# Substitutions in a minibinder against a DUF3343 protein

The target was the DUF3343 domain-containing protein from *Proteinivorax*.

Target sequence: MKKKLLITFPTTYDSIKAEEVLKQHDVSLRVRPVPREISSDCGLAIQCELDIEEQALRFLKENEVEVEGIHYI

Starting minibinder: GQEKVLNLGGETLRNREDAERAAREIARQLDSRGSEETAIIFQKLFMIAWELAEDGYPPEEIQLLFDQQLRYLEAQ

A model of the two together, with the target as the first chain:
């Protein structure tokens, strides 16, 4: 399975901070709108490779970035 | 129909250079007001908006997303 990791955030502020943190740790990522099937609200999500999940979440936690949800797409 | 054009914050963005220029301009204006965190966020939003357009997302969806974030940040 070639699924991707999608991380969602409570606010756009959190998503932008998350992008900054993950890029500082050389995590390859893409910012994209949250898919409608996941949320009807307009927001930003981070898409990255599934194999980096543990590291990405650790980096976010260490930098106090709040995560709303984790999805596999 | 393949050319991407975004209208954000009163600016017309036709290429990446326009987005980079707009991002620097808004950051400079907000930084001079002492809103350093807000300036950084707006700068990132301009670049993210352009990157979404390059990825093929519809300009109207990008403009709506940007407008919502702008209103949220202005309310703080």
């Amino acid at each position: 399975m070639k699924k991707k990791l999608l991380i969602t955030f409570p606010t756009t502020y959190d998503s932008i901070k998350a992008e900054e943190v993950l890029k500082q740790h050389d995590v390859s990522l893409r910012v994209r709108p949250v898919p409608r099937e996941i949320s009807s609200d307009c927001g930003l999500a981070i898409q990255c490779e599934l194999d980096i999940e543990e590291q990405a979440l650790r980096f976010l936690k260490e930098n106090e970035v709040e995560v709303e949800g984790i999805h596999y797409i | 129909g393949q050319e991407k054009v975004l209208n954000l914050g009163g600016e017309t963005l036709r290429n990446r250079e326009d987005a980079e220029r707009a991002a620097r301009e808004i950051a400079r204006q907000l930084d001079s007001r002492g809103s350093e965190e807000t300036a950084i966020i707006f700068q990132k939003l301009f670049m993210i908006a352009w990157e979404l357009a390059e990825d093929g997302y519809p300009p109207e969806e990008i403009q709506l997303l940007f407008d919502q974030q702008l209103r949220y940040l202005e309310a703080q």

All structures and binding outcomes described here were computed predictions, not measurements.

## 1. Q69N/Y72D

All told, the Q69N/Y72D design was predicted to bind far more strongly than its parent, the starting minibinder. Both substitutions lay in binder helix 3. The shorter amide of N69 kept the hydrogen bond to target T12, added another to the backbone of target C42 and rested against target L44. Whereas Y72 had only grazed target T11, D72 hydrogen-bonded to both the side chain and backbone of target T12. A carboxylate suits such donors near the start of a helix, although neither substitution was tested alone. This design became the parent.

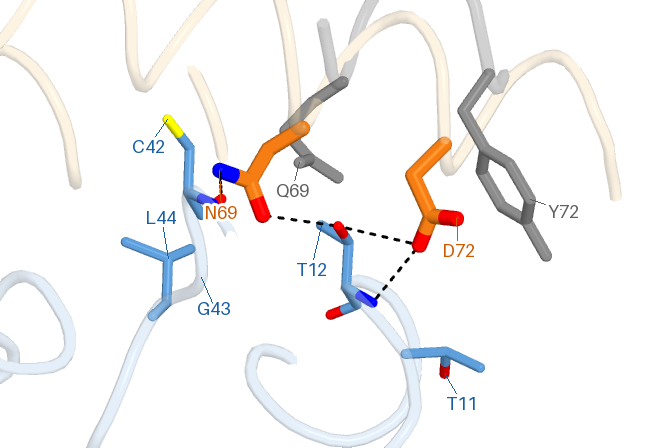
Q69N/Y72D beside target T11, T12, C42 and L44, with old side chains in gray, new ones in orange and target residues in blue. Here and below, any dashes link polar atoms that lie close in one sampled model; the text counts only contacts that most of the models share.

## 2. L52N/Y57E/Q76N

Against the parent, L52N/Y57E/Q76N lost heavily on predicted affinity. In the parent, binder Y57 had lain against target P33, with L52 of helix 2 brushing the same strand, while the terminal Q76 met target T11. The new design could not be placed reliably, so its contacts were unknown. Polar and charged replacements plausibly made a poor cover for the nonpolar proline ring.

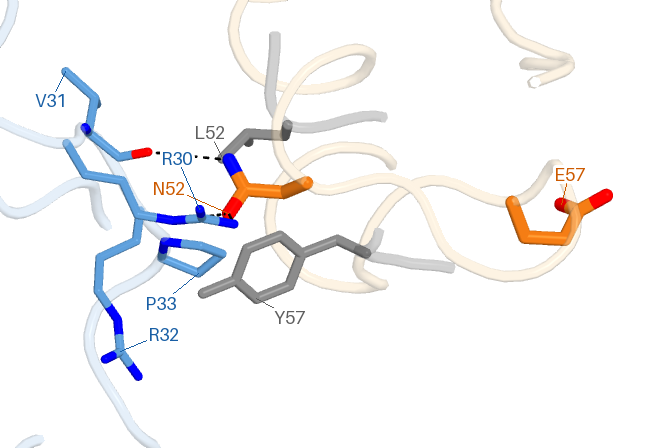
L52N/Y57E beside target R30, V31, R32 and P33.

## 3. R33Q/E61D/N69Q

Following R33Q/E61D/N69Q, the target was expected to be bound less well than by the parent. Binder position 33 made no lasting contact in either form, and E61D removed only a glancing touch on target P33. The restored Q69 made the same contacts as N69, including the bond to the target C42 backbone, which therefore did not require asparagine. Binder I48 parted from target E19, but the contacts offered little else to explain the decline.

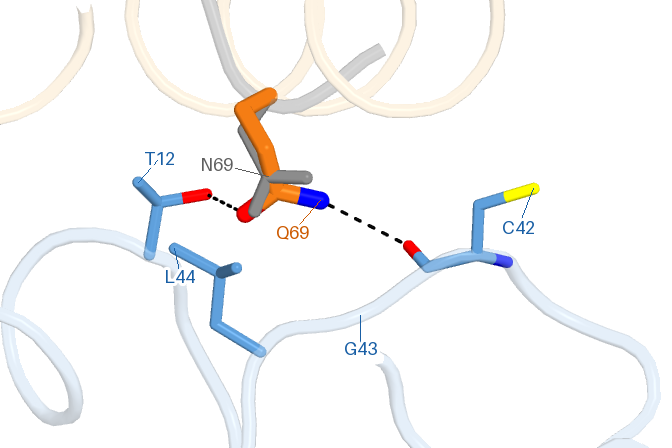
N69Q beside target T12, C42, G43 and L44.

## 4. I41V/E51L

On balance, the I41V/E51L design was modelled as binding more weakly than the parent. In binder helix 2, V41 still met target Y13 and I16, though with a smaller side chain. L51 removed an acid that had sat near target E19, but formed no contact of its own, and binder I48 lost its hold on E19. Any relief of charge repulsion was apparently outweighed, perhaps by looser packing.

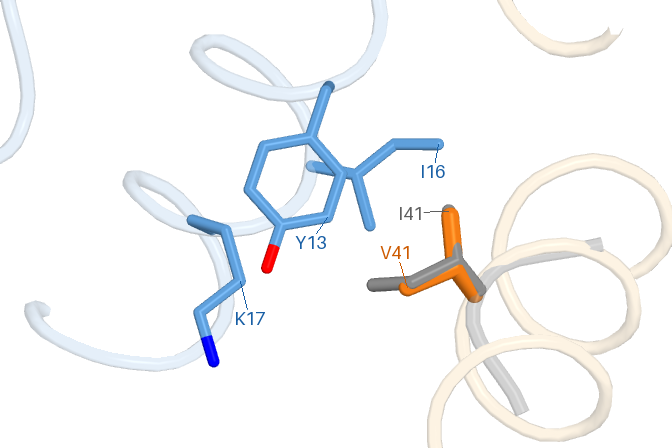
I41V beside target Y13, I16 and K17.

## 5. D55M/D72E/Q76S

Compared with the parent, D55M/D72E/Q76S fell far behind in computed affinity. Binder M55 lay against target R30 but could not reproduce the salt bridge made by D55. The longer E72 retained the hydrogen bonds to target T12 while its packing shifted to T11, which binder S76 no longer reached. Binder I48 and L65 also lost target E19 and G43, respectively. The missing ion pair and a disturbed fit could both have contributed.

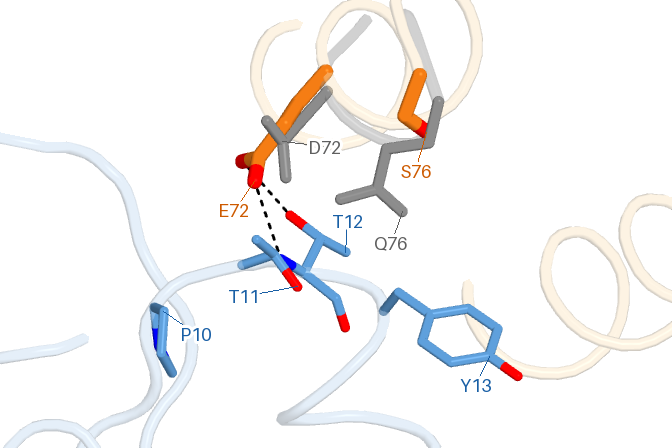
D72E/Q76S beside target P10, T11, T12 and Y13.

## 6. D55Q/L65Y

After D55Q/L65Y, predicted binding was much poorer than the parent's. L65, in binder helix 3, had nestled among target P33, C42, G43 and L44, and binder D55 had paired with target R30. No dependable arrangement of the new complex emerged. Tyrosine may have been too bulky for the leucine site, but the simultaneous loss of charge at position 55 left the cause open.

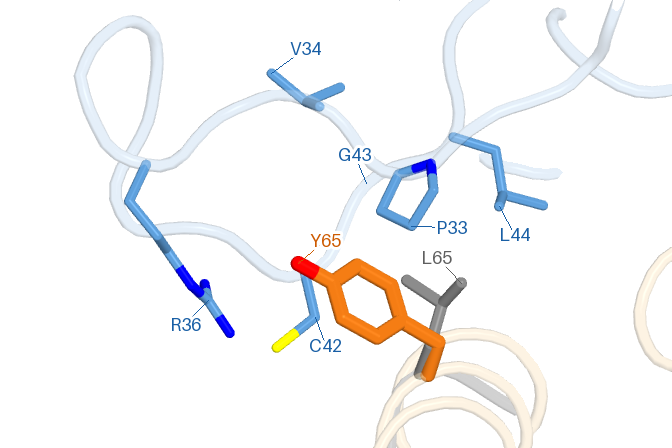
L65Y beside target P33, C42, G43 and L44.

## 7. L45R/E51D/Q68N

Overall, the L45R/E51D/Q68N design was predicted to bind far more weakly than the parent. Binder R45 still touched target I16, but brought a charge to a nonpolar contact. D51 no longer approached target E19, and the shortened N68 lost target C42. Binder I48 and N69 both left target L44, and N69 gave up its bond to the C42 backbone. New contacts from binder I48 to target I16 and binder F66 to target L44 seemingly did not compensate.

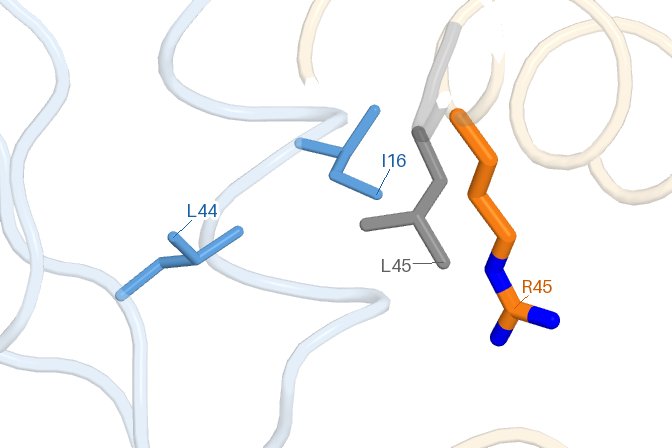
L45R beside target I16 and L44.

## 8. E37I/I48F

Set against the parent, E37I/I48F lost on modelled affinity. In binder helix 2, I37 could not replace the hydrogen bond from E37 to target Y13. The larger F48 kept target V31 and E19 but exchanged L44 for I16, from which binder I41 and L45 withdrew. The ring may have crowded its neighbours, although the lost hydrogen bond was an equally possible cause. Binder L52 and L73 gained contacts with target P33 and I16, respectively, without rescuing the design.

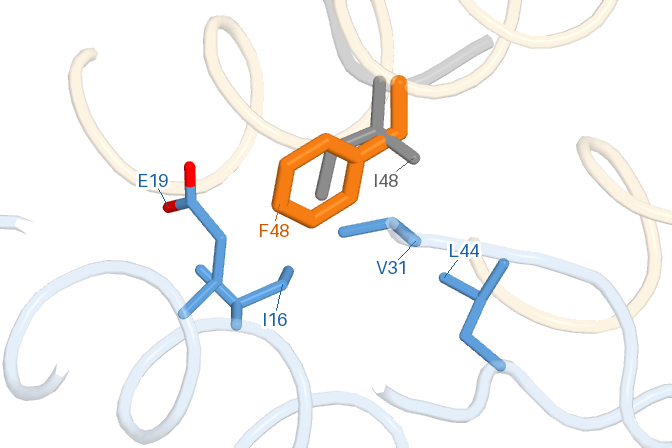
I48F beside target I16, E19, V31 and L44.

## 9. D72E/L73M

With D72E/L73M, the target was expected to be held far less tightly than by the parent. Both helix 3 positions disengaged: E72 lost the hydrogen bonds to target T12, and M73 lost the leucine's packing against target T12 and Y13. The loosening extended to binder N69 and L65, which released the target C42 backbone and P33, respectively. Glutamate had kept its hydrogen bonds in design 5, so its extra length alone seemed insufficient to explain their loss here.

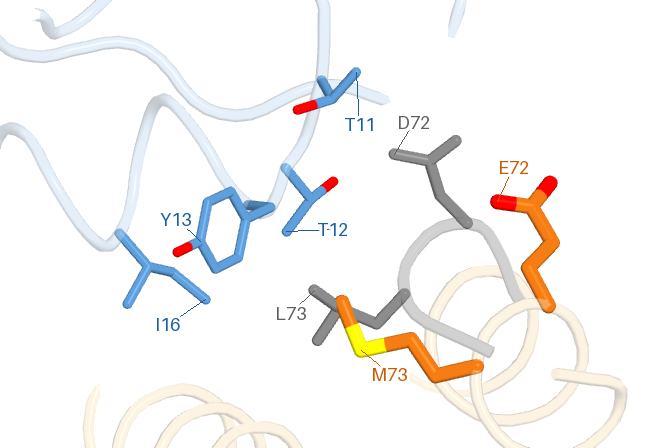
D72E/L73M beside target T11, T12, Y13 and I16.

## 10. L45K/L65V

Taken together, L45K/L65V gave much weaker predicted binding than the parent. Binder L45 had covered target I16, while L65 had spanned target P33 and the stretch from C42 to L44. The new complex was too uncertain for contacts to be assigned. Lysine, like arginine earlier, introduced charge at a nonpolar site, and valine was shorter and less suited to a helix than leucine. Either could have been costly.

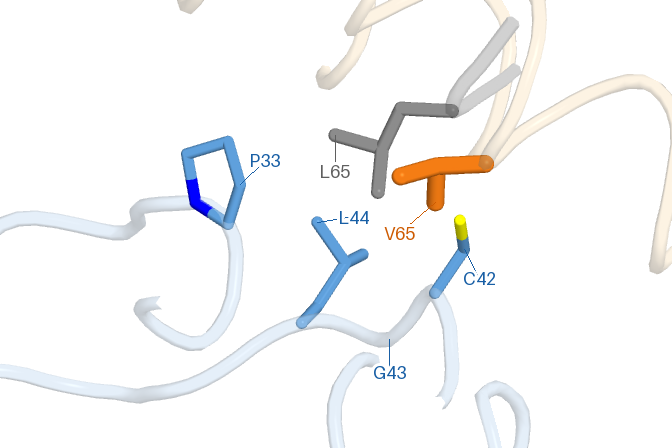
L65V beside target P33, C42, G43 and L44.

## 11. Y57W/Q76W

Against the parent, Y57W/Q76W roughly tied on predicted affinity. In the binder loop, W57 preserved the aromatic contact with target P33 and extended to R32. At the binder terminus, W76 lay against target Y13 instead of T11. The larger rings thus found partners without an evident net benefit, and the parent was retained.

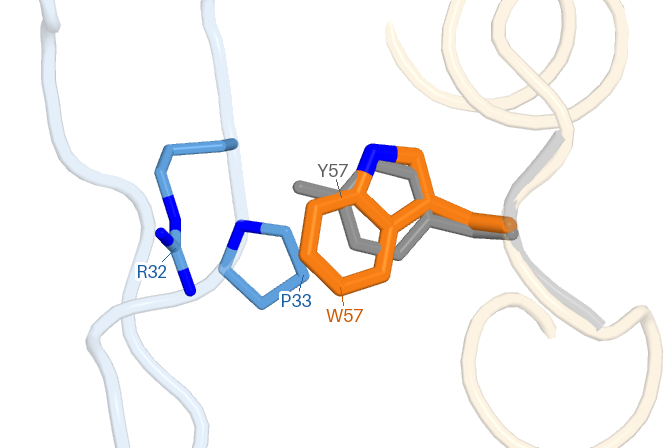
Y57W beside target R32 and P33.

## 12. I41Q/K44R

Following I41Q/K44R, the target was predicted to be bound better than by the parent. In binder helix 2, Q41 maintained packing against target Y13 and I16 and added a hydrogen bond to the Y13 backbone. R44 stayed on target I16 and formed a salt bridge with E19, though it also approached the positive target K23. Binder L52 settled onto target P33, while L45 left target I16 and I48 left target E19. Both new side chains offered a carbon stem for packing and a polar tip for pairing, which plausibly explained their joint benefit. This design became the parent.

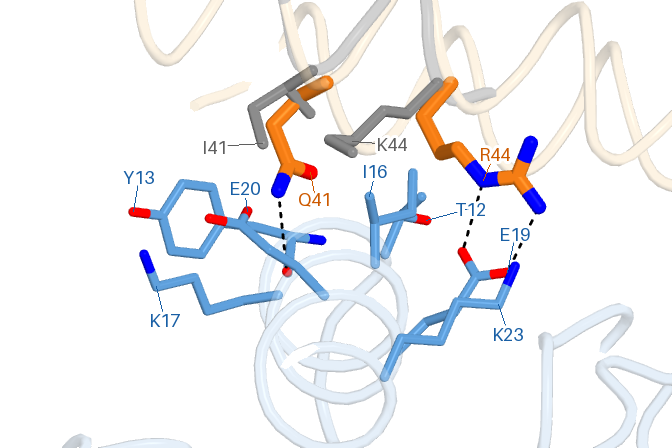
I41Q/K44R beside target Y13, I16, E19 and K23.

## 13. Q63S/F66A

All told, the Q63S/F66A design was computed to bind more weakly than its new parent. Neither helix 3 position had a persistent target contact before or after, yet the salt bridge between binder E37 and target K17 disappeared. Removing a large phenylalanine may have altered the packing that held the binder helices in place, an indirect effect that the contacts could not establish.

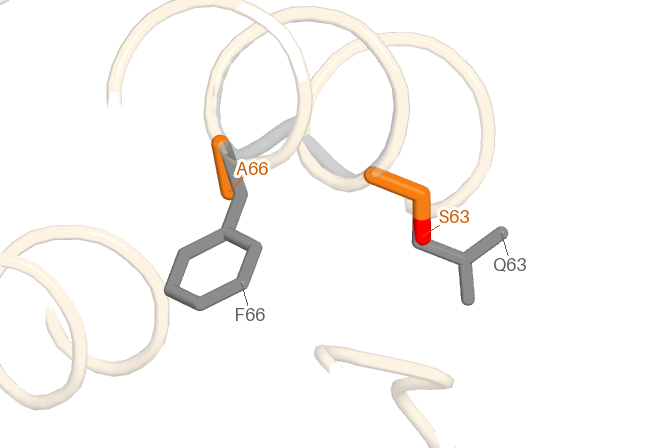
Q63S/F66A, with no target residue near enough to be drawn.

## 14. N69L/L73A/Q76L

Relative to the parent, N69L/L73A/Q76L suffered a large loss of predicted affinity. Binder L69 still touched target L44 but lacked the amide that had bonded to target T12 and the C42 backbone. A73 fell short of target T12 and Y13, and L76 made no lasting contact. Binder D72 and Q41 also lost their bonds to the backbones of target T12 and Y13, respectively. Some nonpolar contacts formed elsewhere, but they apparently could not replace the network around T12.

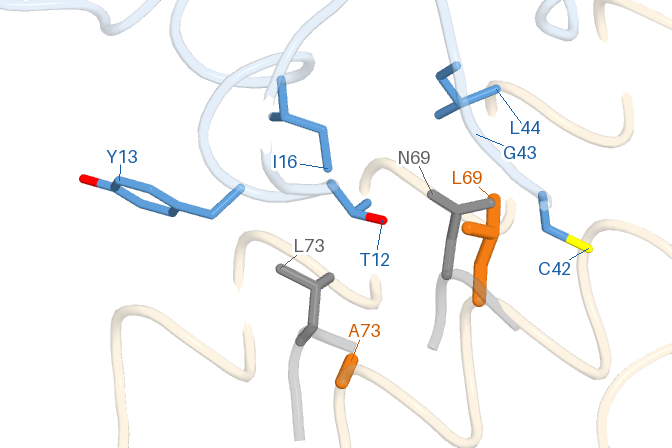
N69L/L73A beside target T12, Y13, C42 and L44.

## 15. I48L/L52Q/Q68V

After I48L/L52Q/Q68V, binding was expected to be poorer than the parent's. Binder L48 retained target V31 but lost L44, and the polar Q52 abandoned target P33, only skimming L44. Binder V68 stayed against target C42, joined by L64, yet N69 lost its bond to the C42 backbone. Since leucine and phenylalanine at position 48 both missed target L44, the shape of isoleucine may have mattered, though neither replacement was made alone.

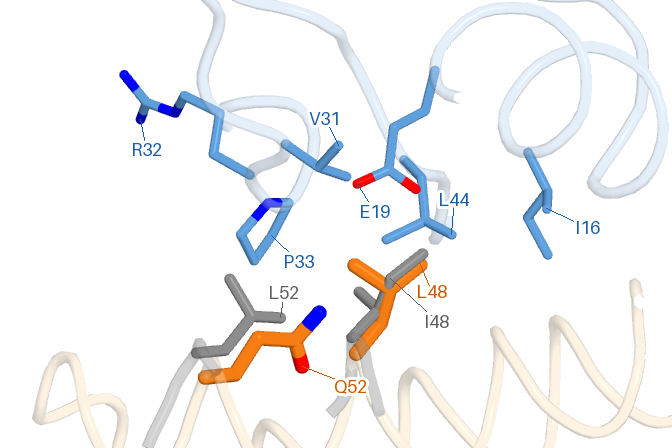
I48L/L52Q beside target V31, R32, P33 and L44.

## 16. G34V/E36P/I40A

Overall, the G34V/E36P/I40A design was predicted to bind more strongly than the parent. Position 34 lay in the binder loop before helix 2, and positions 36 and 40 near that helix's beginning. None engaged the target steadily in either form, so the contacts did not explain the gain. Replacing a flexible glycine and placing proline at a helix start might have steadied the binding conformation. All three substitutions were carried forward into the new parent.

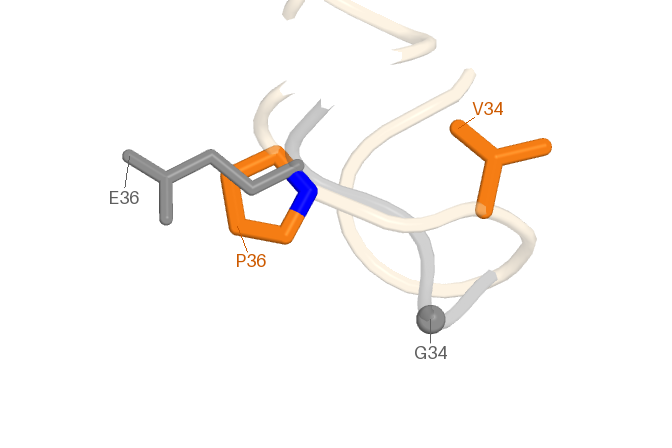
G34V/E36P, with no target residue within drawing range.

## 17. E37R/L65R

Against that parent, E37R/L65R lost on computed affinity. Binder R37 gained a salt bridge with target E20, but forfeited the hydrogen bond to Y13 and faced target K17 with a like charge where E37 had paired with it. Binder R65 kept target P33 and C42 and hydrogen-bonded to the backbones of V34 and G43, but lost target L44 and approached the positive target R36. Repulsion and lost contacts probably outweighed the new polar bonds, and the parent was kept.

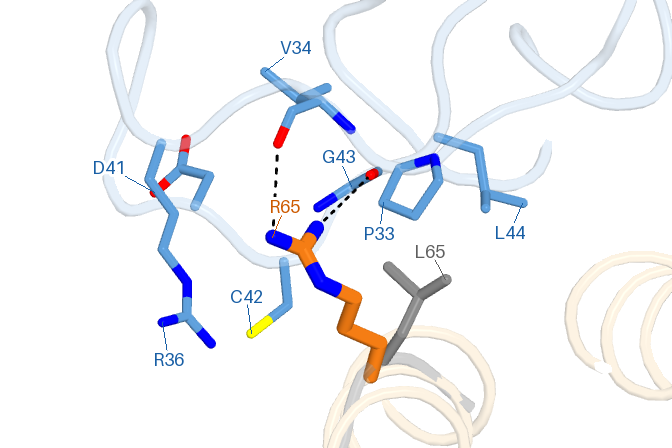
L65R beside target P33, V34, R36, C42, G43 and L44.

## The resulting design and what the target favored

The best design overall was design 16, which combined G34V/E36P/I40A with I41Q/K44R and Q69N/Y72D. It was predicted to bind far better than the starting minibinder, and its interface was modelled with confidence.

Final sequence: GQEKVLNLGGETLRNREDAERAAREIARQLDSRVSPETAAQFQRLFMIAWELAEDGYPPEEIQLLFDQNLRDLEAQ

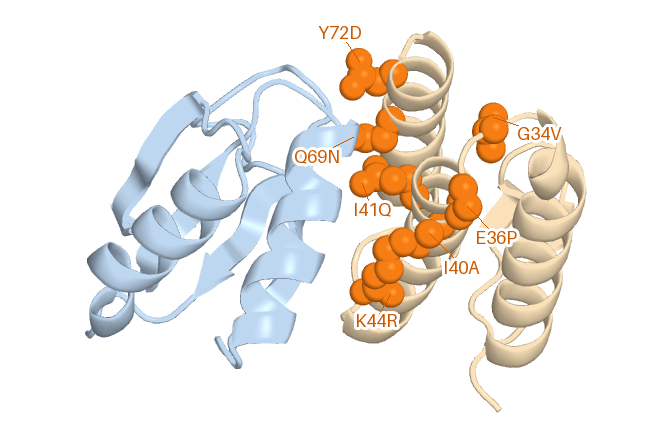
The whole final complex, with the target in pale blue, the binder in pale orange and side chains that differ from the start as orange spheres.

On binder helix 3, the predictions favored short hydrogen-bonding side chains around target T12: an amide at 69, which also reached the target C42 backbone, and aspartate at 72, supported by leucine at 73. They favored aliphatic packing across the middle of the interface, with binder L65 against target P33 and C42 to L44, I48 against target I16, V31 and L44, and L45 against target I16. Binder Q68 flanked target C42, while L52 and an aromatic residue at 57 covered target P33.

Along binder helix 2, the favored polar residues matched their partners: E37 with target Y13 and K17, Q41 with the target Y13 backbone, R44 with target E19, and D55 with target R30. Binder V34, P36 and A40 were favored as a group despite making no steady contact.

Because substitutions came in groups, the cautions were inferences. The predictions disfavored designs that placed positive charge at binder 37, 45 or 65, reshaped I48 or L65, made L52 polar, neutralized D55, lengthened D72, or removed the amide at 69, the leucine at 73 or the ring at 66. New contacts tended to be rewarded when the existing hydrogen bonds and charge pairs survived alongside them.